The binder covers a largely hydrophobic face of β-strands, along with the adjoining loops, on a DUF3455 domain-containing protein from Pseudomonadota. The sequence shown may be a single domain of that protein, and the binder is an antibody Fv.

Target: MAMETVGIGQITYECRAKKDMAAEHEWVFVGPDAKLQTRSGTVIGKYWGPPATWENNDGSKITATQLAVAPAGAGNIPLQLVKANPATGMGAMQGVTFIQRVSTKGGVAPSMACGAANLGSKQIVQYQADYIFWKAA

Starting Fv: VH: EVQLVESGGGLVQPGGSLRLSCAASGFTLRDSFMTWVRQAPGKGLEWVSYISPKDVFIYYADSVKGRFTISRDNSKNTLYLQMNSLRAEDTAVYYCARLFFLLYPDDFGVWGQGTLVTVSS VL: DIQMTQSPSSLSASVGDRVTITCQASQDIDDLLNWYQQKPGKAPKLLIYDATNLATGVPSRFSGSGSGTDFTFTISSLQPEDIATYYCQQFKNNTITFGQGTKVEIK

Predicted starting complex, target first:
């Protein structure tokens, strides 16, 4: 049994030095901030973090552990399969066992350089994806 | 009752092809996370491939990548493993399995009985 | 790929003994590790899922612990019916990997 949603929003990245190479820098994923809607556009929740959290309007929410990713083409964050952790709160997120992120658009790290001159700066990018929540029938 | 029944094993020459089938009953295969696992005679378990619900995530062990293809026919509730360019080291009992993934409250891993594939000249 | 190194490859113990099997992952796999029992001529049977959780119907003498890279499987009091080969199995980084197995025998 599946509940299908569309996530629309943004991802924050931060410019940080690489741990083992102090002269090298990278954009590091910080967290998402997105609305979760039905395909007809009714907002039913949000996807936020850190940690990455799917929350229904009824207050129930889940976090997850990543199992697999797959490429989704240039400019798009990967497709993702996660194992859901047990939900907190009573509601629609109870009994969700895993989530698939599919049909991803945008959300990749900024193309601008990350280096000593902008260390610690944050950039916000737009993205959209489908989130499919799976429950036992 | 949940069951998986493999078929299609047999003797095949190196370089040959074989298609294994896994008939599922008691559950909808389309919505399940399905795998192939093999075991060479006297050896340990080796994962071969899996396919996720909606066929979004499909992965193969390096030893079979490019030669084997996992698929399913939802109208027949049947999982397949197409094995091409077979080699002697592919000789094994092949199991299909619905691995534990918390998709069903009582799902503690369902395995078929296995089908033997022998690759020999 | 994540490699799983299982120790020992075989062991022999007496009925009633505490038996310990370890599994080490080549990288952090959180708690995404399962333990299986396989008796000769049979398909594997799930015993422990997500490192520590006992599968339904599995006797309480079986247990698992650990997270990250180091995992332990324990039989608190070995019984004659526990003669089998035991495997750890991970599923984190796109692919599934089994340990090489541990054959458990009675002295």
């Amino acid at each position: 049994m599946a509940m299908e949603t569309v996530g629309i929003g943004q991802i924050t990245y931060e410019c940080r030095a690489k741990k083992d190479m102090a002269a090298e820098h990278e954009w590091v994923f910080v967290g998402p901030d997105a609305k979760l809607q039905t395909r007809s556009g009714t907002v039913i929740g949000k996807y936020w973090g850190p940690p990455a959290t799917w929350e229904n309007n009824d207050g129930s929410k889940i976090t997850a552990t990543q199992l697999a990713v797959a490429p989704a083409g240039a400019g798009n964050i990967p497709l993702q399969l996660v194992k859901a952790n047990p939900a907190t709160g009573m509601g629609a997120m109870q009994g969700v066992t895993f989530i698939q992120r599919v049909s991803t658009k945008g959300g990749v790290a900024p193309s601008m350089a990350c280096g000593a001159a902008n260390l610690g700066s944050k950039q916000i990018v737009q993205y959209q994806a489908d989130y499919i929540f799976w429950k036992a029938a | 009752e949940v069951q998986l029944v493999e078929s299609g094993g047999g003797l095949v020459q190196p370089g040959g092809s074989l298609r294994l089938s896994c008939a599922a009953s008691g559950f909808t295969l389309r919505d399940s996370f399905m795998t192939w696992v093999r075991q060479a005679p006297g050896k340990g378990l080796e994962w071969v491939s899996y396919i996720s619900p909606k066929d979004v995530f499909i992965y193969y062990a390096d030893s079979v990548k490019g030669r084997f293809t996992i698929s399913r026919d939802n109208s027949k509730n049947t999982l397949y493993l197409q094995m091409n360019s077979l080699r002697a080291e592919d000789t094994a009992v092949y199991y299909c399995a619905r691995l534990f993934f918390l998709l069903y409250p009582d799902d503690f891993g369902v395995w078929g009985q296995g089908t033997l594939v022998t690759v020999s000249s | 790929d994540i490699q799983m190194t299982q120790s020992p490859s075989s062991l022999s113990a007496s009925v009633g003994d505490r038996v310990t099997i370890t599994c080490q992952a080549s990288q952090d796999i959180d708690d995404l590790l399962n333990w299986y029992q396989q008796k000769p001529g049979k398909a594997p049977k799930l015993l422990i899922y997500d490192a520590t959780n006992l599968a339904t119907g599995v006797p309480s003498r079986f247990s698992g612990s650990g997270s990250g890279t180091d995992f332990t499987f324990t039989i608190s009091s070995l019984q004659p019916e526990d003669i089998a080969t035991y495997y750890c199995q991970q599923f984190k980084n796109n692919t599934i990997t089994f340990g090489q197995g541990t054959k458990v025998e009675i002295k």

Heavy-chain residues are prefixed H:, light-chain residues L:, and target residues have no prefix. Numbering is sequential along each chain and follows no antibody scheme. Every structure and outcome here comes from computation, and nothing is measured in an assay. Each round mutates the parent, the best design so far, and is compared with it.

Round 1. Can you tell me whether mutating L:Asn94 to Arg compromises predicted binding?

Prediction: Yes, severely. In CDR-L3, L:Asn94 pairs its backbone with that of Leu67, rests against Ala68 and hydrogen-bonds to the backbone of Val69. The variant has no reliable pose, but a long, charged arginine probably fits poorly so close to a strand. The starting design remains the parent.

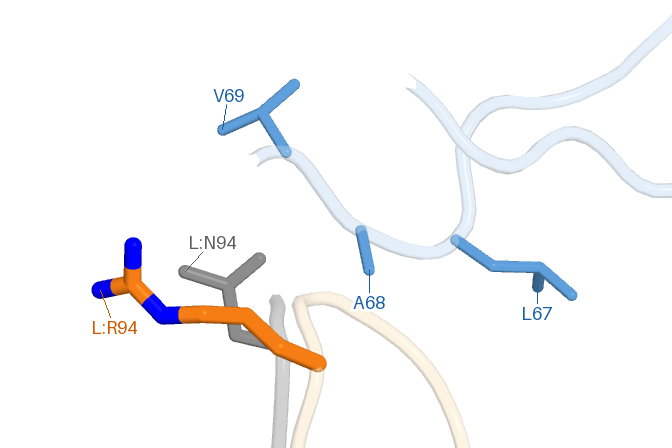
L:Asn94 to Arg near Leu67, Ala68 and Val69, with the old side chain gray, the new one orange and target residues blue, as in all close-ups. Only one of the repeated predictions is pictured each time, with dashes for its possible hydrogen bonds; some don't hold up in repeat predictions, and the text doesn't count them.

Round 2. If the parent instead acquires L:Asn94 to Asp, which way does predicted binding move?

Prediction: Steeply downward, and the mutation is discarded. Again the complex cannot be modelled with confidence. Aspartate is about the size of asparagine, but its charged side chain cannot donate a hydrogen bond. Together, the two substitutions suggest that the Val69 backbone suits a small, neutral donor.

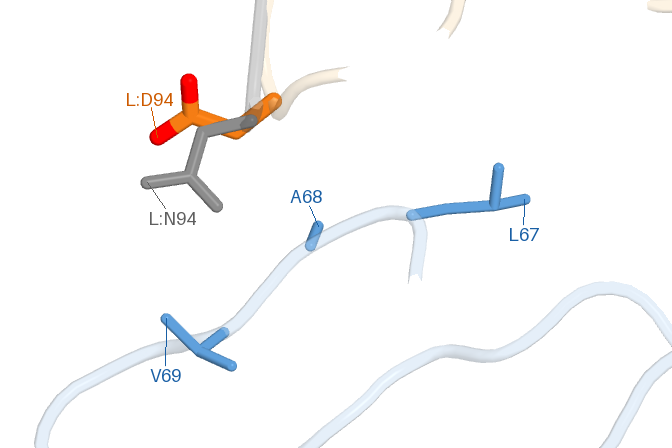
L:Asn94 to Asp beside Leu67, Ala68 and Val69.

Round 3. If I introduce H:Asp31 to Glu, H:Lys54 to Arg and H:Leu102 to Asp, does predicted binding go down?

Prediction: No, it holds steady, so the parent stays. H:Glu31 in CDR-H1 still lies against Trp134. H:Arg54 in CDR-H2 keeps the salt bridge to Glu4 and the Trp134 contact but leaves Ile132. In CDR-H3, H:Asp102 loses a backbone hydrogen bond to Thr97, stays against that residue and also reaches Phe98. Either each mutation is tolerated or their effects cancel.

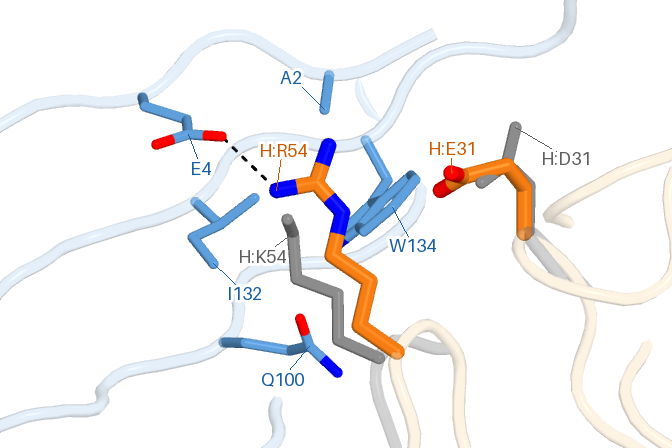
H:Lys54 to Arg and H:Asp31 to Glu, with Glu4, Gln100, Ile132 and Trp134.

Round 4. Does L:Phe91 to Gln compromise predicted binding?

Prediction: Yes, binding is expected to weaken, and the phenylalanine stays. This CDR-L3 ring sits against Leu67. No dependable pose emerges with glutamine, whose polar amide is presumably a poor partner for a leucine side chain.

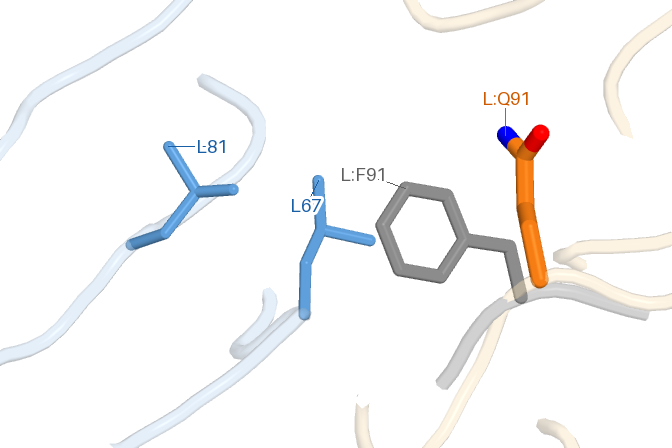
L:Phe91 to Gln near Leu67 and Leu81.

Round 5. Suppose the parent acquires H:Phe33 to Pro: where does predicted binding go?

Prediction: Far downward, leaving the parent unchanged. H:Phe33 in CDR-H1 covers Leu81 on the hydrophobic face. Proline has much less reach and restricts the backbone. Either could matter, and the variant's placement is too uncertain to tell.

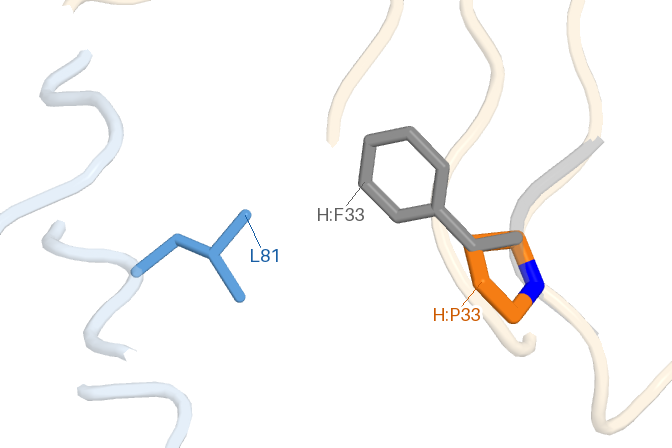
H:Phe33 to Pro near Leu81, with the variant laid onto the parent's pose.

Round 6. If I introduce H:Tyr59 to Phe, does predicted binding fall?

Prediction: No, it rises, and this variant becomes the parent. The CDR-H2 tyrosine hydrogen-bonds to the Val69 backbone, whereas phenylalanine gives up that bond and settles against Ala68. A hydroxyl must shed water to enter an interface, so its bond may be worth less here than a close nonpolar fit.

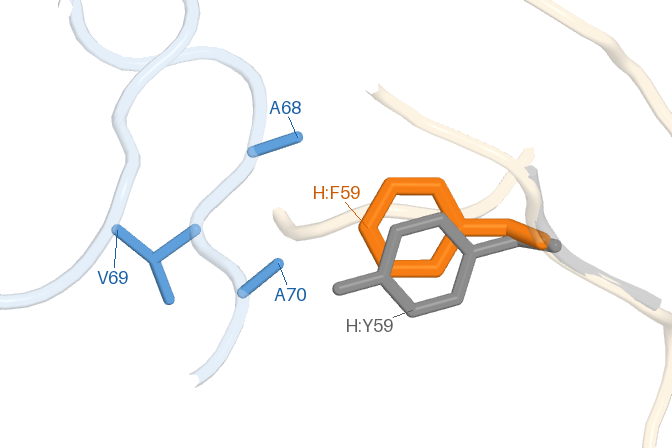
H:Tyr59 to Phe alongside Ala68, Val69 and Ala70.

Round 7. Is predicted binding compromised by H:Asp31 to Ser?

Prediction: No, it is intact but no better, so the aspartate stays. Serine lies against Trp134 just as aspartate and glutamate do, which suggests that this contact needs no negative charge.

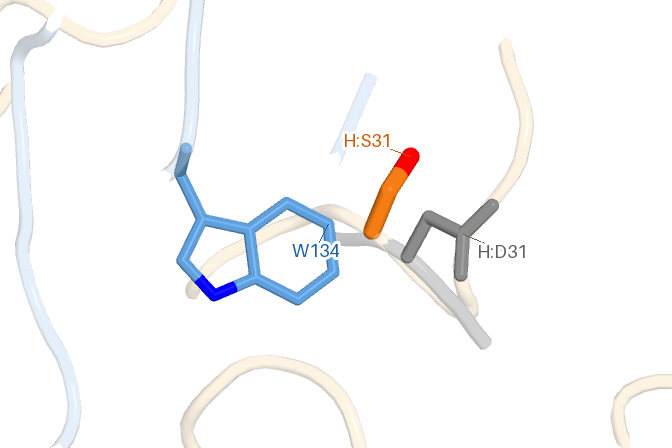
H:Asp31 to Ser next to Trp134.

Round 8. Were the parent to acquire H:Phe59 to Leu, which direction would predicted binding take?

Prediction: Sharply downward, so H:Phe59 is retained. Leucine is also hydrophobic, yet the variant finds no convincing pose. Since tyrosine and phenylalanine both support the complex, the site beside Ala68 seems to call for a flat aromatic ring.

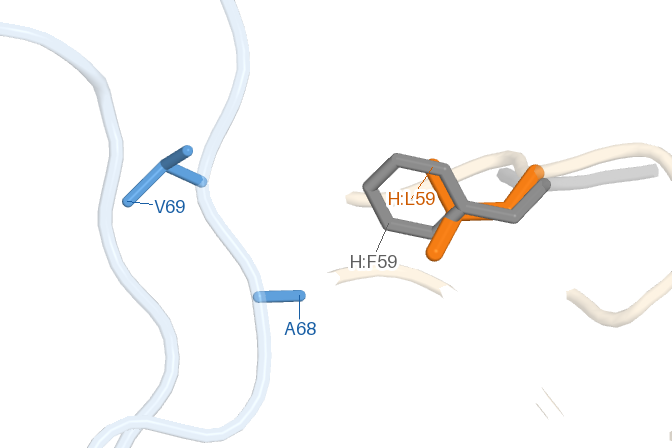
H:Phe59 to Leu near Ala68 and Val69.

Round 9. If I combine H:Lys54 to Phe, H:Phe59 to Tyr and L:Ile96 to Leu, does predicted binding go down?

Prediction: Yes, it drops a long way, and none of these is kept. Phenylalanine cannot replace the salt bridge from H:Lys54 to Glu4, and its bulk may crowd Ile132 and Trp134. H:Tyr59 undoes the earlier gain, while L:Ile96 in CDR-L3 has no consistent target contact to lose. With simultaneous mutations and no trustworthy pose, the cause stays open.

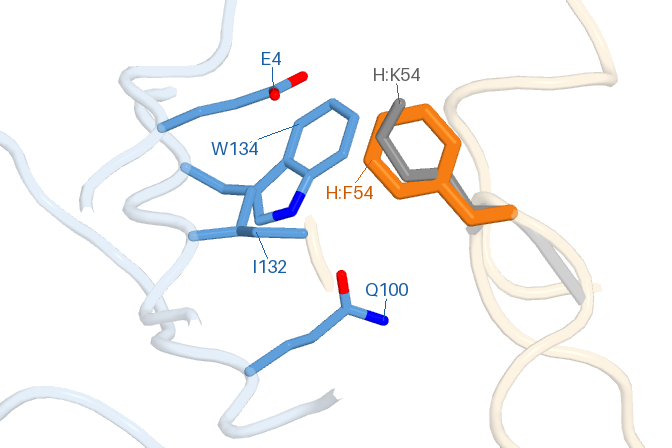
H:Lys54 to Phe, with Glu4, Gln100, Ile132 and Trp134.

Round 10. Can you tell me whether H:Pro53 to Asn harms predicted binding?

Prediction: Yes, it does, and the proline stays. In CDR-H2, H:Pro53 nestles against Phe98 and Trp134 while its backbone hydrogen-bonds to Gln100. Asparagine keeps all this and adds a further bond to Gln100. Nearby, Phe98 loses H:Phe33 and gains H:Leu102. These contacts do not readily explain the decline, though proline's rigidity and nonpolar ring may suit the aromatic neighbours better.

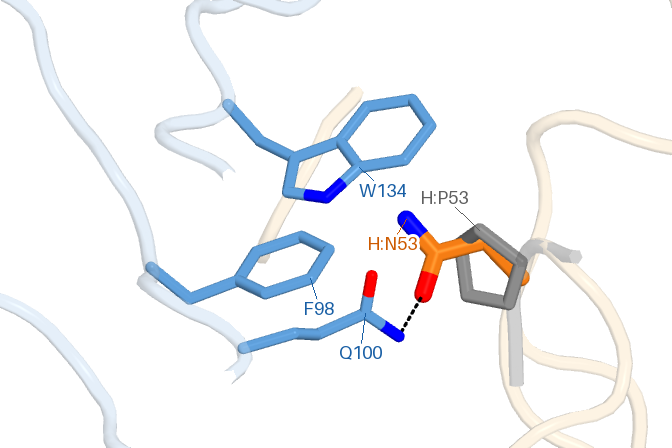
H:Pro53 to Asn among Phe98, Gln100 and Trp134.

Round 11. Imagine the parent acquires H:Phe57 to Asp, H:Leu103 to Val and L:Asp50 to Arg: how does predicted binding move?

Prediction: Strongly downward, and the set is dropped. H:Phe57 in CDR-H2 fills a site lined by Ala68 to Ala70, Leu79 to Leu81 and Gln100, where aspartate would bury a charge. Valine shortens the CDR-H3 side chain that touches Thr97 and Phe98. Arginine would replace a CDR-L2 salt bridge to Lys83 with like charges. Any of these could hurt, and the variant gives no firm pose.

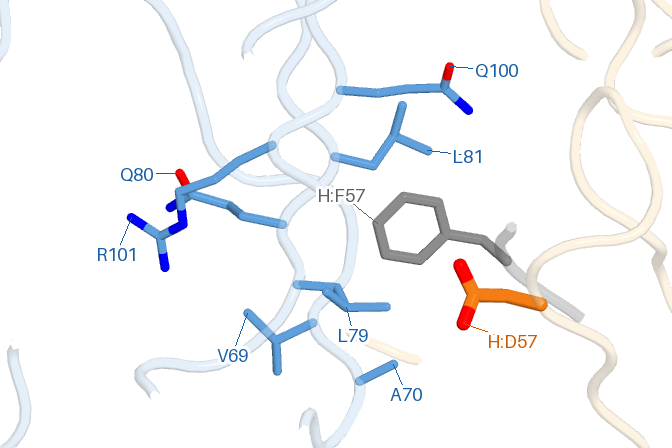
H:Phe57 to Asp near Val69, Ala70, Leu79, Leu81 and Gln100, with the variant laid onto the parent's pose.

Round 12. If I introduce only H:Phe57 to Val, does predicted binding decline?

Prediction: Yes, drastically, so the phenylalanine is kept. Valine brings no charge, yet the complex again cannot be placed reliably. The likely problem is size, since valine cannot span the gap from the Ala68 strand to Leu79, Leu81 and Gln100.

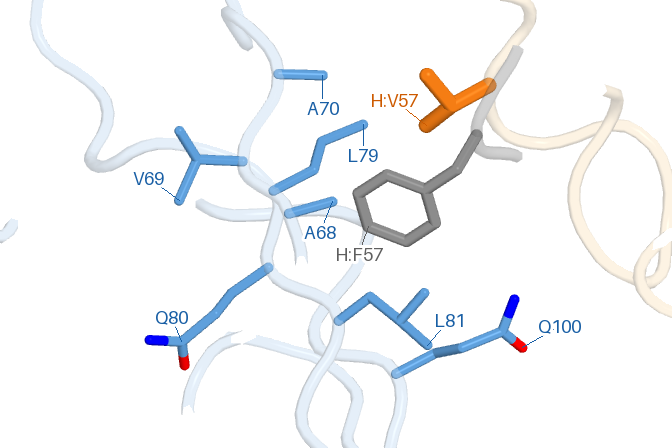
H:Phe57 to Val amid Ala68 to Ala70, Leu79 to Leu81 and Gln100, with the variant laid onto the parent's pose.

Round 13. Does L:Lys92 to Trp compromise predicted binding?

Prediction: Yes, binding is modelled as weaker, and the lysine stays. This CDR-L3 residue only grazes Gln66 and Leu67, whereas tryptophan leans on Thr65. The new contact does not account for the loss, although the bulky ring might disturb the loop that carries L:Asn94.

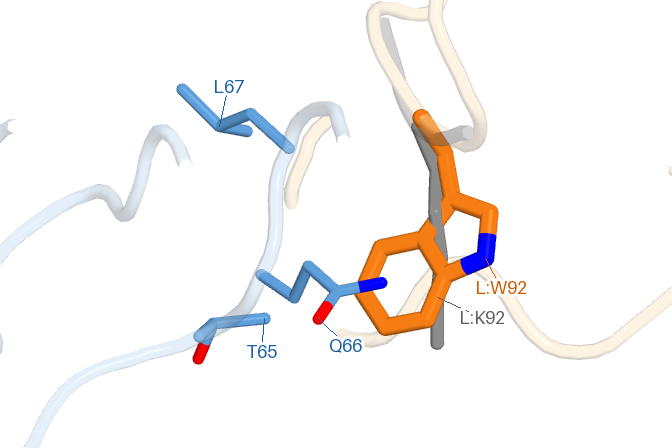
L:Lys92 to Trp beside Thr65, Gln66 and Leu67.

Round 14. Should the parent acquire H:Tyr104 to Phe, which way would predicted binding move?

Prediction: Probably nowhere; it stays flat, and the parent stands. The CDR-H3 ring shifts its contact from Ala136 to Ala137, at the end of the target chain. The hydroxyl appears to matter little at this edge.

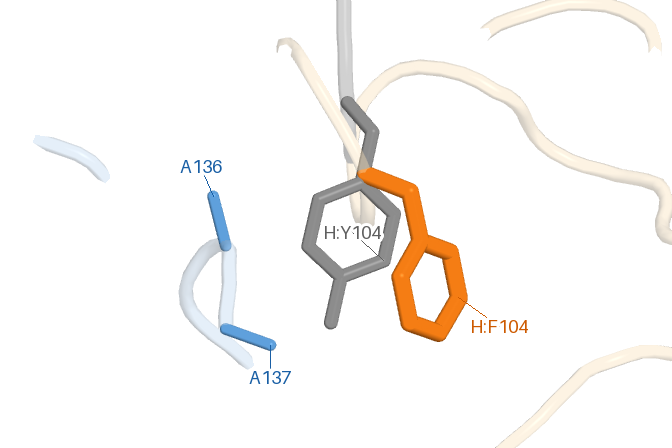
H:Tyr104 to Phe by Ala136 and Ala137.

Round 15. If I introduce H:Lys54 to Gly, does predicted binding go down?

Prediction: No, it goes up, making this the new parent. Glycine surrenders the Glu4 salt bridge and the Ile132 contact, and only brushes Trp134. Around it, H:Asp31 gains a hydrogen bond to the Met1 backbone, H:Ser52 meets Leu81, and H:Val56 moves from Val102 to Gln100. H:Leu103 leaves Phe98, and L:Asp31 loses its salt bridge to Lys83. Glycine's small size and backbone freedom may let CDR-H2 seat better than it does with lysine, arginine or phenylalanine.

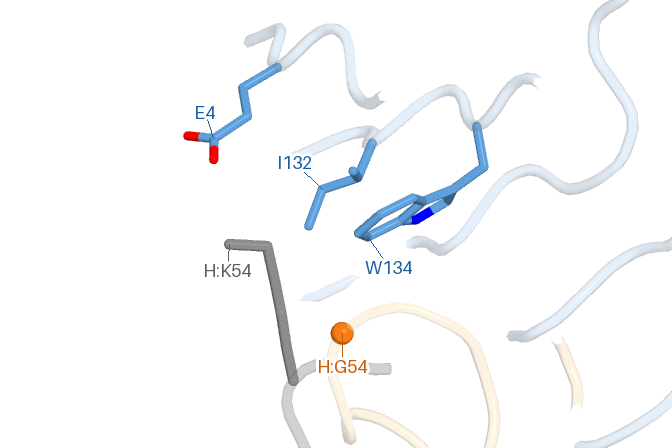
H:Lys54 to Gly, with Glu4, Ile132 and Trp134.

Round 16. Is predicted binding compromised by H:Phe33 to Pro together with H:Tyr50 to Ile and L:Leu32 to Thr?

Prediction: Yes, it weakens, and the parent is retained. H:Phe33 now covers both Leu81 and Phe98, but proline reaches only Phe98. In CDR-H2, isoleucine loses the faint touch that H:Tyr50 has on Ala68, and H:Phe57 also comes away from Ala68. In CDR-L1, threonine merely skims Thr65, where leucine packs. Uncovering Leu81 would fit round 5, though the effects cannot be separated.

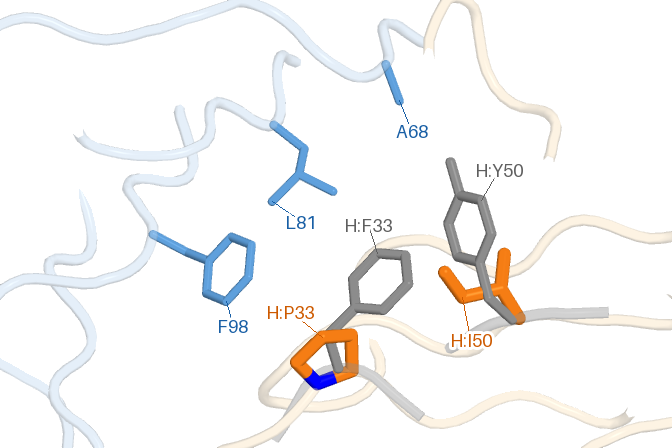
H:Phe33 to Pro and H:Tyr50 to Ile, with Ala68, Leu81 and Phe98.

Round 17. If the parent acquires H:Leu103 to Asn, L:Leu32 to Val and L:Phe91 to Trp, where does predicted binding head?

Prediction: Upward, most likely, and all three are carried forward. H:Leu103 hardly reaches Val96, but asparagine rests on Gly95 and hydrogen-bonds to the backbones of Ala84, Asn85 and Val96. An amide suits such exposed backbone because it both donates and accepts. L:Trp91 keeps the Leu67 and Lys83 contacts and extends to Phe98, while L:Val32 loosens the contact with Thr65. Elsewhere, H:Phe101 gains Thr97, H:Tyr104 gains Ala136, L:Lys92 bonds to the Gln66 backbone, and H:Phe100 leaves Phe98. No single mutation can take the credit.

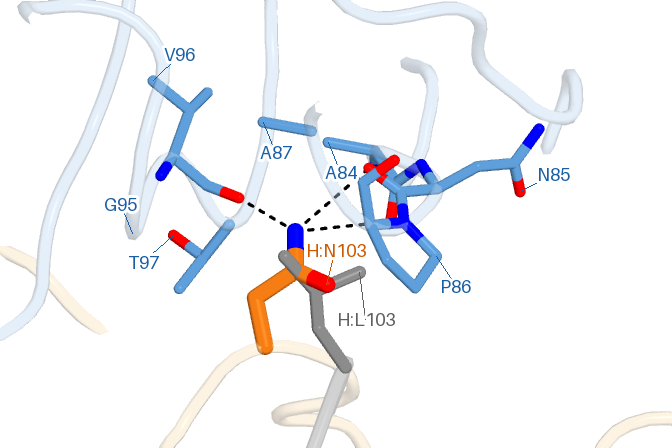
H:Leu103 to Asn among Ala84, Asn85, Gly95 and Val96.

The best design overall carries H:Lys54 to Gly, H:Tyr59 to Phe, H:Leu103 to Asn, L:Leu32 to Val and L:Phe91 to Trp. Its interface is modelled with confidence, and it is predicted to bind far better than the starting design.

Final Fv: VH: EVQLVESGGGLVQPGGSLRLSCAASGFTLRDSFMTWVRQAPGKGLEWVSYISPGDVFIFYADSVKGRFTISRDNSKNTLYLQMNSLRAEDTAVYYCARLFFLNYPDDFGVWGQGTLVTVSS VL: DIQMTQSPSSLSASVGDRVTITCQASQDIDDVLNWYQQKPGKAPKLLIYDATNLATGVPSRFSGSGSGTDFTFTISSLQPEDIATYYCQQWKNNTITFGQGTKVEIK

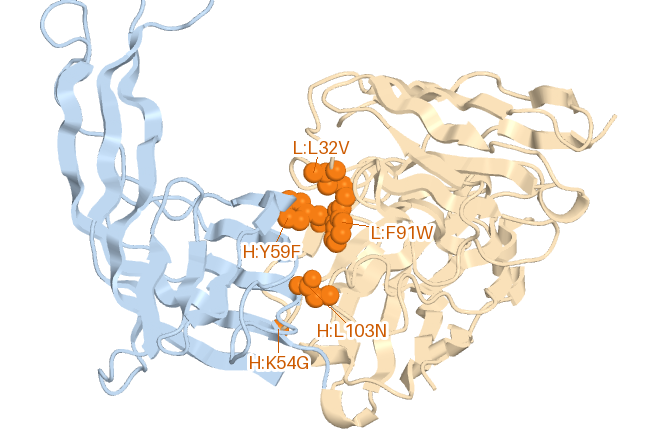
The whole final complex, with the target pale blue, the binder pale orange and side chains that differ from the start as orange spheres.

On this target, the predictions favor aromatic rings across the hydrophobic face: H:Phe57 between the Ala68 and Leu81 strands, H:Phe33 over Leu81 and Phe98, H:Phe59 on Ala68, and an aromatic at L:91 against Leu67. In CDR-H2 they prefer proline at H:53, beside Phe98 and Trp134, followed by glycine at H:54, even at the cost of a salt bridge.

Where target backbone is exposed, they favor small neutral amides: L:Asn94 at the Leu67 to Val69 strand and, on evidence from a combined change only, H:Asn103 by Ala84, Asn85 and Val96. L:Asp50 keeps its salt bridge to Lys83, though it is never tested alone. H:31 tolerates several polar side chains, and H:104 accepts tyrosine or phenylalanine. The predictions argue against replacing the central rings with smaller or polar side chains, placing a charge at L:94 or adding tryptophan at L:92.